The surface covered by the binder ran from an acidic turn, across exposed strands and a neighbouring loop, to one face of a helix. It belonged to a bacterial protein containing a HicB-like antitoxin domain, and the binder was an antibody Fv. Nothing here rests on measurement: every structure and every effect was predicted.

The target sequence: MKSYIFRVKIEPDEDTWHARVPELEDRGAATWGNSQEEALRNIQEVARMVIEEMLRDGEPIPEGVKVYNEPLVSVTV

The starting heavy and light chains: VH: EVQLVESGGGLVQPGKSLKLSCEASGFTFSDYAMHWVRQAPGRGLESVAYITSRGGSIKYADAVKGRFTVSRDNAKNLLFLQMNILKSEDTAMYYCARFEPPTGYWGQGTMVTVSS VL: DIQMTQSPSSLPASLGDRVTINCQASQDIGIHLNWYQQKPGKAPKLLIYYAKKLADGVPSRFSGSGSGRDSSFTISSLESEDIGSYYCQQSYTKYPTFGPGTKLEIK

Co-folded model of the target and the binder:
């Protein structure tokens, strides 16, 4: 089991929220949501699909993406 | 479950006005942007109007700009489309919809016929 | 705005056929593509999201592929209940746009 760690940039766009992963943006890792929480959920799913596709195609994972051979937990306070 | 129910359609003469309503249930309406999408008989789907969850951003299709106004009443879970200066090309089934990546929910539609 | 196109506009096919519908976007939309099915007199129903993921309750004979500007939708073995119109829709921006549709008919 591998974990891939990257930063998400999330910004308000009037009443909606734009989310992107800079290291994966050239592969379409950007989305939006009607709330900050929705945008965060959506970008997480999009980034997972981008990483899975890159792995299937044998493409190298960008240097700015940290890879761990263990599950990780994040906590927001 | 998400439910969207449109009303207010009917037969109307060119140049007249009509106001459509959509009643939402099964979700926190004020958390979601809402859409009006139309489909002329035998034609494809066309986005008509978009309004964010709190009304801060509104966008219209070019064909309806200046004639249609979208609005919402979050306390009553209602979405509205005020259609002014109706033209024969506005004849369509009008759907209320909720889009967000990746999910789409649609009402059953309300028919608007613009004919003399 | 992001323009969406589809081909073919009409698709007559026989039961059991493998059918494919293509969709193109005017710009790179990544995986942000949905496919809808519409039966006559009914609202559109989501079949595929994120270009290739099946919505809940959608039969496995339906599939999607592609990313960027080009995507496709496939029915592996056409059944009579699959008659209707099919639309692609981009969800890359907060103002989605639709393909013109493909009418699928049994020959």
């Amino acid at each position: 089991m591998k974990s891939y760690i990257f930063r998400v940039k999330i910004e308000p766009d009037e009443d909606t929220w734009h989310a992107r992963v800079p290291e994966l943006e050239d592969r379409g890792a950007a989305t939006w949501g009607n709330s900050q929480e929705e945008a965060l959920r959506n970008i997480q799913e999009v980034a997972r699909m981008v990483i899975e596709e890159m792995l299937r195609d044998g493409e190298p994972i960008p240097e700015g993406v940290k890879v761990y051979n263990e599950p990780l937990v994040s906590v927001t306070v | 479950e998400v439910q969207l129910v449109e009303s207010g359609g009917g037969l109307v003469q060119p140049g007249k006005s009509l106001k459509l309503s959509c009643e939402a249930s099964g979700f926190t309406f004020s958390d979601y942007a809402m859409h009006w999408v139309r489909q002329a008989p035998g034609r494809g789907l066309e986005s008509v109007a978009y309004i964010t969850s709190r009304g801060g951003s509104i966008k219209y299709a070019d064909a309806v700009k200046g004639r249609f106004t979208v609005s919402r009443d979050n306390a009553k879970n209602l979405l509205f489309l005020q259609m002014n200066i109706l033209k024969s090309e506005d004849t369509a089934m009008y759907y209320c919809a909720r889009f967000e990546p990746p999910t789409g929910y649609w009402g059953q539609g309300t028919m608007v016929t613009v004919s003399s | 705005d992001i323009q969406m196109t589809q081909s073919p506009s009409s698709l007559p096919a026989s039961l059991g056929d493998r059918v494919t519908i293509n969709c193109q976007a005017s710009q790179d939309i990544g995986i942000h593509l949905n496919w809808y099915q519409q039966k006559p007199g009914k609202a559109p129903k989501l079949l595929i999201y994120y270009a290739k993921k099946l919505a809940d309750g959608v039969p496995s004979r339906f599939s999607g592929s592609g990313s960027g500007r080009d995507s496709s939708f496939t029915i592996s073995s056409l059944e009579s209940e699959d008659i209707g119109s099919y639309y692609c829709q981009q969800s890359y921006t907060k103002y989605p746009t639709f393909g013109p549709g493909t009418k699928l008919e049994i020959k």

Numbering ran sequentially along each chain. Residues marked heavy or light belonged to the antibody, and all others to the target. Each step was compared with the template, the best design up to that point.

## Step 1: heavy 56 and 100

Heavy Gly56Ser came with heavy Glu100Asp. The glycine had grazed Asp15, and the glutamate had sat near the like-charged Glu38. With these substitutions, the modelled complex seemed about as tightly bound, and the template stayed. The serine hydrogen-bonded to Asp15 and the aspartate to Asn34, but the charge conflict remained.

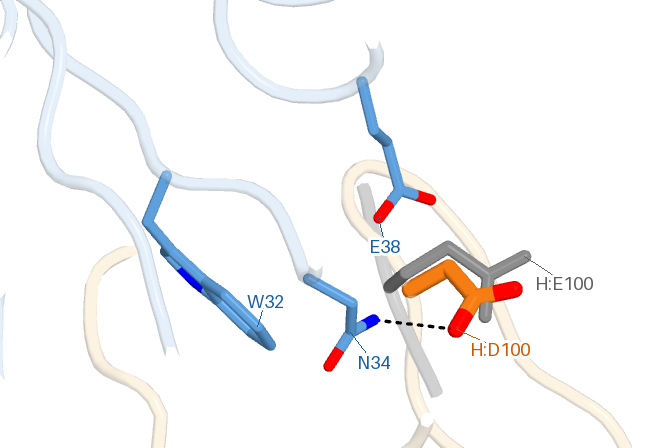
Heavy Glu100Asp with Trp32, Asn34 and Glu38, showing the old side chain in gray, the new in orange and target residues in blue. Each close-up shows one of several predicted models, with close polar atoms joined by dashes; the text counts only contacts that most of the models share.

## Step 2: light 50

Light Tyr50Lys replaced a CDR-L2 ring lying against Glu45, Val46 and Met49 on the helix. The template was predicted to remain much the better binder. No reliable pose emerged. Although lysine might have paired with Glu45, this largely nonpolar patch probably needed the ring's broad face.

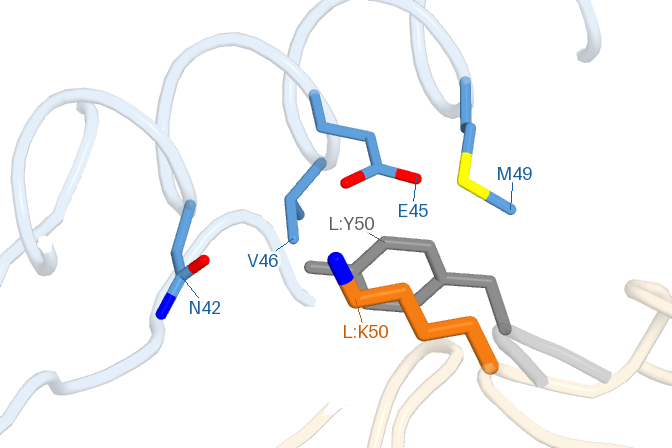
Light Tyr50Lys with Asn42, Glu45, Val46 and Met49.

## Step 3: heavy 57 and light 30

Heavy Ser57Leu accompanied light Gly30Asn. The serine had hydrogen-bonded to Glu14, while the glycine had brushed Gly28. Introducing the pair decreased predicted affinity, and it was dropped. The model could not place this variant with confidence. Leucine lacks serine's hydroxyl, but either substitution could have been responsible.

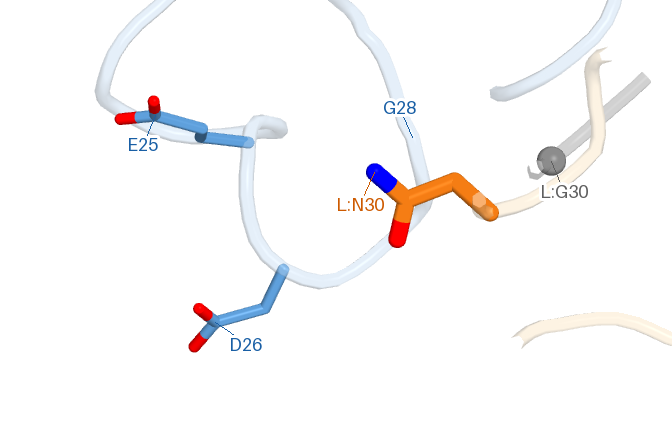
Light Gly30Asn with Glu25, Asp26 and Gly28.

## Step 4: heavy 99 and light 32

Heavy Phe99Leu was paired with light His32Phe. The phenylalanine had just reached Trp32 and Asn34; the histidine had hydrogen-bonded to the Ala30 backbone and rested against Thr31 and Val46. This form performed far worse than the template in the prediction, and its pose was uncertain. Losing the histidine's polar ring may have mattered, though the two effects were inseparable.

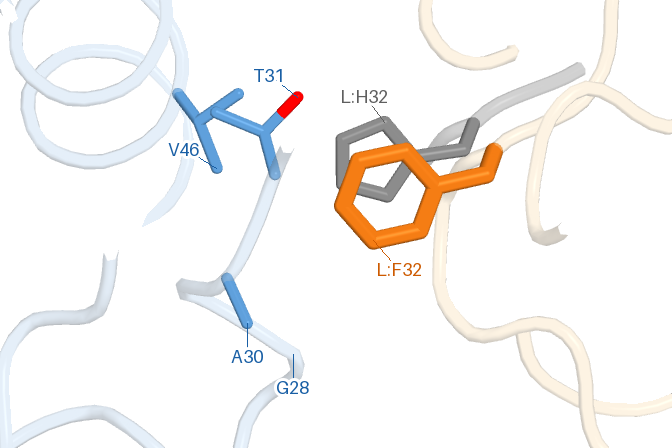
Light His32Phe with Gly28, Ala30, Thr31 and Val46.

## Step 5: light 94

Light Lys94Phe changed a CDR-L3 residue that formed salt bridges with Asp13 and Glu14 and lay along Trp32. The computed effect on binding was strongly negative, and no dependable pose was found. A neutral ring presumably left those carboxylates without their partner.

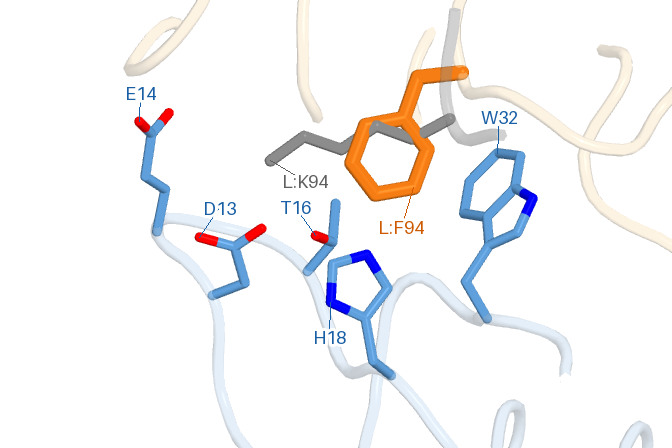
Light Lys94Phe with Asp13, Glu14, Thr16, His18 and Trp32.

## Step 6: heavy 52 and light 30

Heavy Thr52Ser came with light Gly30Tyr. The threonine had hydrogen-bonded to Asp15, and the glycine had hardly met Gly28. The variant was predicted to rank above the template as a binder, and replaced it.

Serine kept the Asp15 bond, tyrosine spread over Asp26, Arg27 and Gly28, and light His32 gained a bond to the Gly28 backbone. Covering that loop plausibly helped, although neither substitution was made alone.

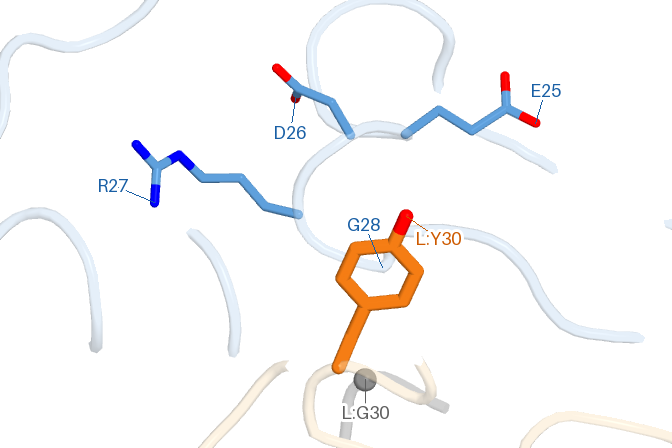
Light Gly30Tyr with Glu25, Asp26, Arg27 and Gly28.

## Step 7: heavy 102

Heavy Pro102Asn altered a CDR-H3 residue with no lasting target contact. With it, the modelled complex seemed far more tightly bound, and this became the template.

The asparagine only skimmed Asn42 and Glu45. Elsewhere, heavy Ser53 gained hydrogen bonds to Asp15 and heavy Tyr32 settled against Asn34, while some nearby contacts disappeared. The new residue's own contacts hardly explained the gain; removing a rigid proline may have let the heavy chain seat better.

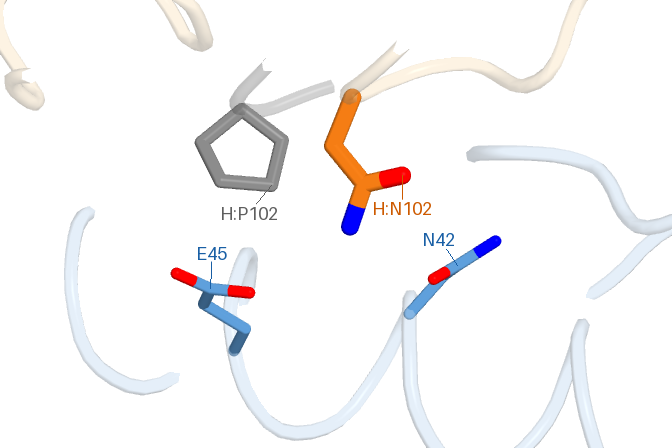
Heavy Pro102Asn with Asn42 and Glu45.

## Step 8: heavy 99 and light 30

Heavy Phe99Ser accompanied light Tyr30Ile. The phenylalanine had a backbone hydrogen bond with Asn34, and the tyrosine covered Asp26 through Gly28. The template was expected to remain the better binder by a wide margin. Serine preserved the backbone bond, but isoleucine no longer reached Asp26. Losing either ring could have been costly.

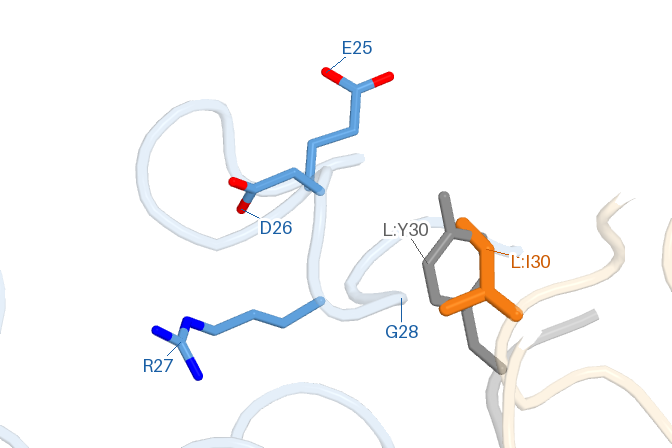
Light Tyr30Ile with Glu25, Asp26, Arg27 and Gly28.

## Step 9: heavy 100 and light 32

Heavy Glu100Asp was combined with light His32Asn. The glutamate had rested against Glu38; the histidine had touched Val46 and bonded to the Gly28 and Ala30 backbones. Introducing both left predicted affinity essentially unchanged, so neither was kept. Aspartate bonded to Asn34, while asparagine retained the Ala30 bond and added one to Thr31. A polar amide could apparently do some of the histidine's work.

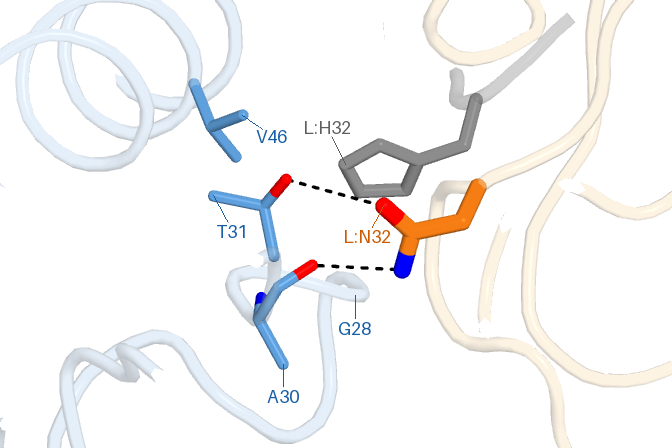
Light His32Asn with Gly28, Ala30, Thr31 and Val46.

## Step 10: heavy 100

Heavy Glu100Asp now appeared alone, shortening the side chain that lay against Glu38. This form was predicted to perform worse than the template. It bonded to Asn34 again, but lost the packing on Glu38 while keeping the like charge nearby. That trade seemed unfavorable, and partner substitutions may have masked it earlier.

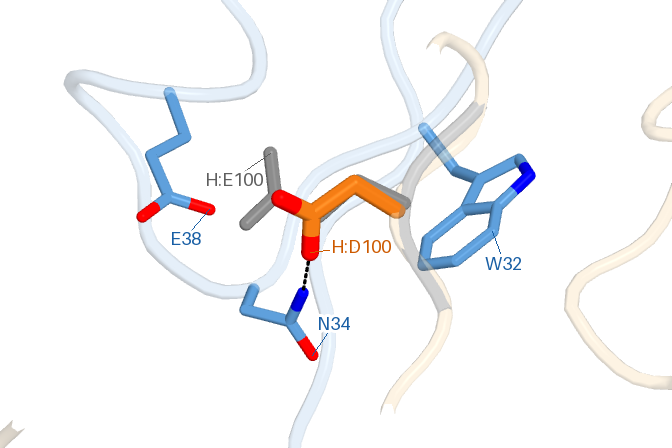
Heavy Glu100Asp with Trp32, Asn34 and Glu38.

## Step 11: heavy 31

Heavy Asp31Leu changed a CDR-H1 residue in glancing contact with Asn34. The computed effect on binding was about neutral, and the template stood. Leucine made equally little contact, suggesting that this position was too peripheral for its chemistry to matter much.

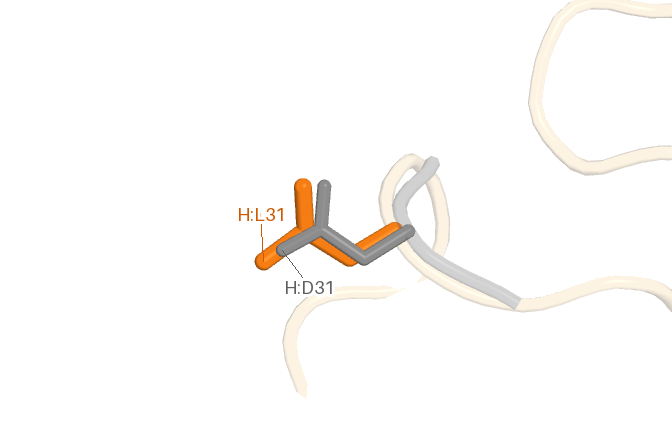
A close-up of heavy Asp31Leu.

## Step 12: heavy 99 and 100

Heavy Phe99Leu joined heavy Glu100Asp, replacing the residues that met Asn34 and Glu38, respectively. In the prediction, this binder ranked below the template. Leucine only brushed Trp32, aspartate took up a bond to Asn34, and heavy Ser53 lost its bonds to Asp15. Since the aspartate alone had already fared worse, leucine's share was unclear.

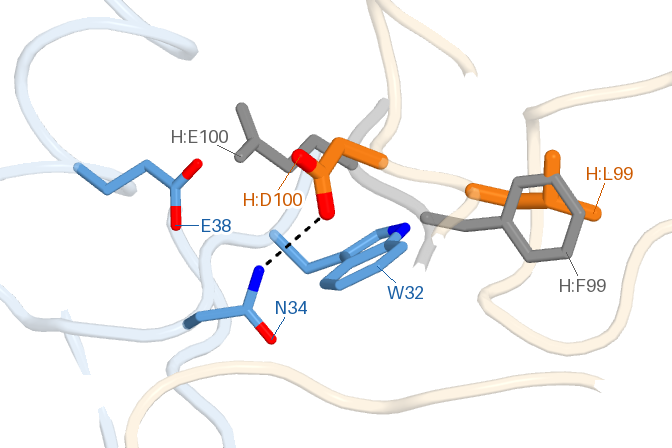
Heavy Glu100Asp and Phe99Leu with Trp32, Asn34 and Glu38.

## Step 13: heavy 101

Heavy Pro101Tyr replaced a CDR-H3 proline nestled against Trp32. With this substitution, the modelled complex seemed far more loosely bound. The tyrosine lay against Asn42 and Glu45 instead. Those helix contacts apparently could not replace the compact fit on the tryptophan, or the proline's restraint on the loop.

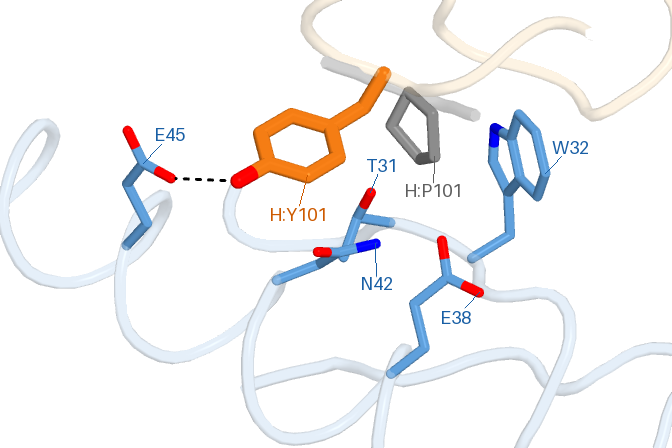
Heavy Pro101Tyr with Thr31, Trp32, Glu38, Asn42 and Glu45.

## Step 14: heavy 50

Heavy Tyr50Gly removed a CDR-H2 side chain that scarcely reached Glu14. The template was predicted to remain by far the better binder. Glycine made no persistent contact, but so small a loss did not explain the result. The ring may have supported the surrounding antibody loops.

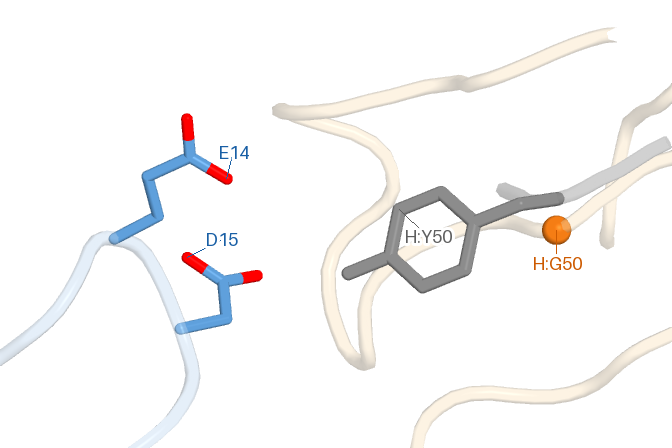
Heavy Tyr50Gly with Glu14 and Asp15.

## Step 15: heavy 101

Heavy Pro101Phe exchanged the proline on Trp32 for an aromatic ring without a hydroxyl. Introducing it sharply decreased predicted affinity. Like tyrosine, it left Trp32 for the helix, touching Asn42, Glu45 and Val46. The shared difficulty therefore seemed to be bulk or the loss of proline itself.

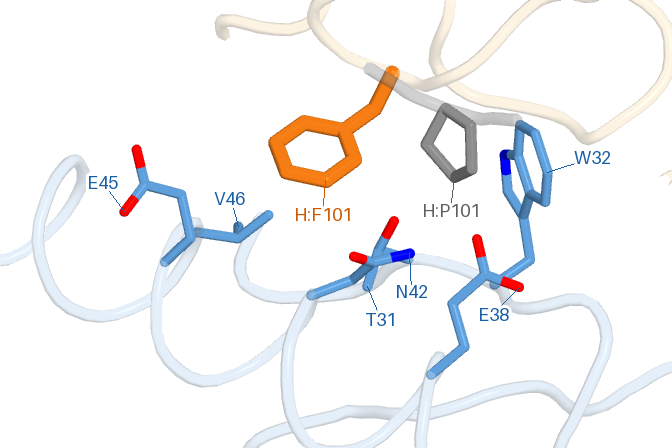
Heavy Pro101Phe with Thr31, Trp32, Glu38, Asn42, Glu45 and Val46.

## Step 16: light 30

Light Tyr30Asn replaced the ring spanning Asp26, Arg27 and Gly28. This form was computed to perform worse against the target than the template. Asparagine reached only Gly28, and light His32 lost contact with Gly28 and Val46. This single change supported the idea that broad coverage of the loop was useful.

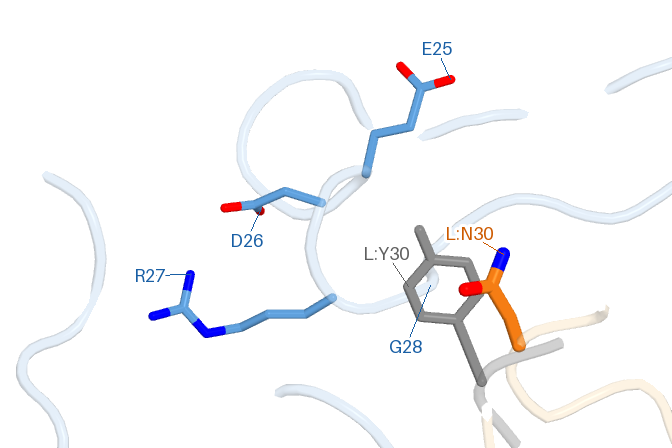
Light Tyr30Asn with Glu25, Asp26, Arg27 and Gly28.

## Step 17: light 94

Light Lys94Arg changed the residue that paired with Asp13 and Glu14, hydrogen-bonded to Thr16 and the Asp13 backbone, and lay on Trp32. The predicted effect on binding was negative. Arginine kept the salt bridges and packing but lost those hydrogen bonds, suggesting that lysine's compact tip mattered along with its charge.

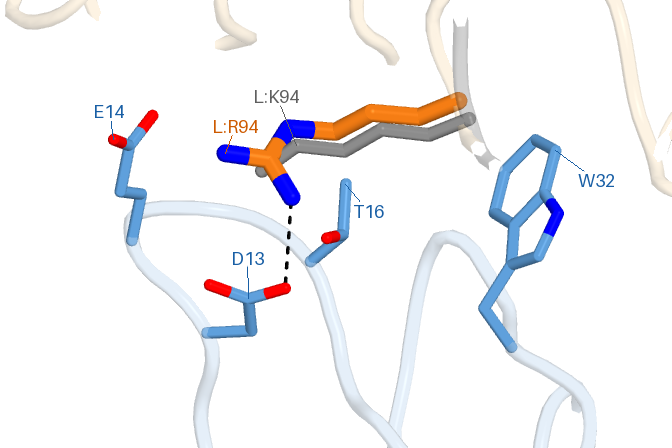
Light Lys94Arg with Asp13, Glu14, Thr16 and Trp32.

## The final design and the target's preferences

The best design came from step 7 and carried heavy Thr52Ser, heavy Pro102Asn and light Gly30Tyr. It was predicted to bind far better than the starting antibody, with a confidently modelled interface.

Its sequence: VH: EVQLVESGGGLVQPGKSLKLSCEASGFTFSDYAMHWVRQAPGRGLESVAYISSRGGSIKYADAVKGRFTVSRDNAKNLLFLQMNILKSEDTAMYYCARFEPNTGYWGQGTMVTVSS VL: DIQMTQSPSSLPASLGDRVTINCQASQDIYIHLNWYQQKPGKAPKLLIYYAKKLADGVPSRFSGSGSGRDSSFTISSLESEDIGSYYCQQSYTKYPTFGPGTKLEIK

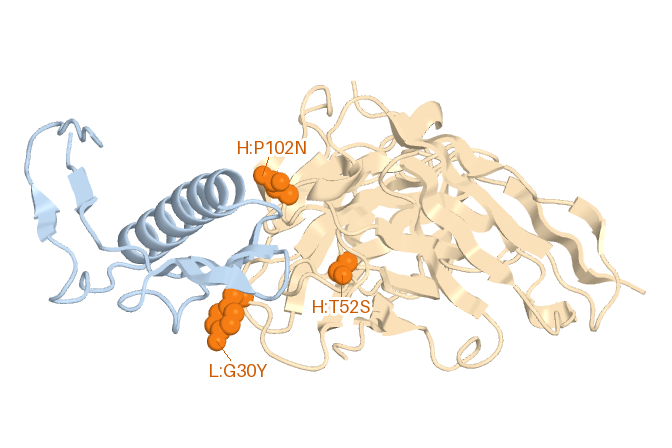
The final complex, with the target in pale blue, the binder in pale orange and side chains differing from the start as orange spheres.

The predictions favored lysine at light 94 for Asp13 and Glu14, with small hydroxyl side chains at heavy 52, 53 and 57 bonding to Glu14 and Asp15. Trp32 was held by proline at heavy 101 and by backbone bonds from light 91 and 93. Tyrosines suited light 30, over the Asp26 loop, and light 50, on the helix, while a hydrogen-bonding side chain appeared to suit light 32. Away from close contact, the models preferred asparagine to proline at heavy 102 and tyrosine to glycine at heavy 50.

They argued against aromatic rings at heavy 101, against trading away those tyrosines or light Lys94, and against shortening heavy Glu100 merely to gain a hydrogen bond.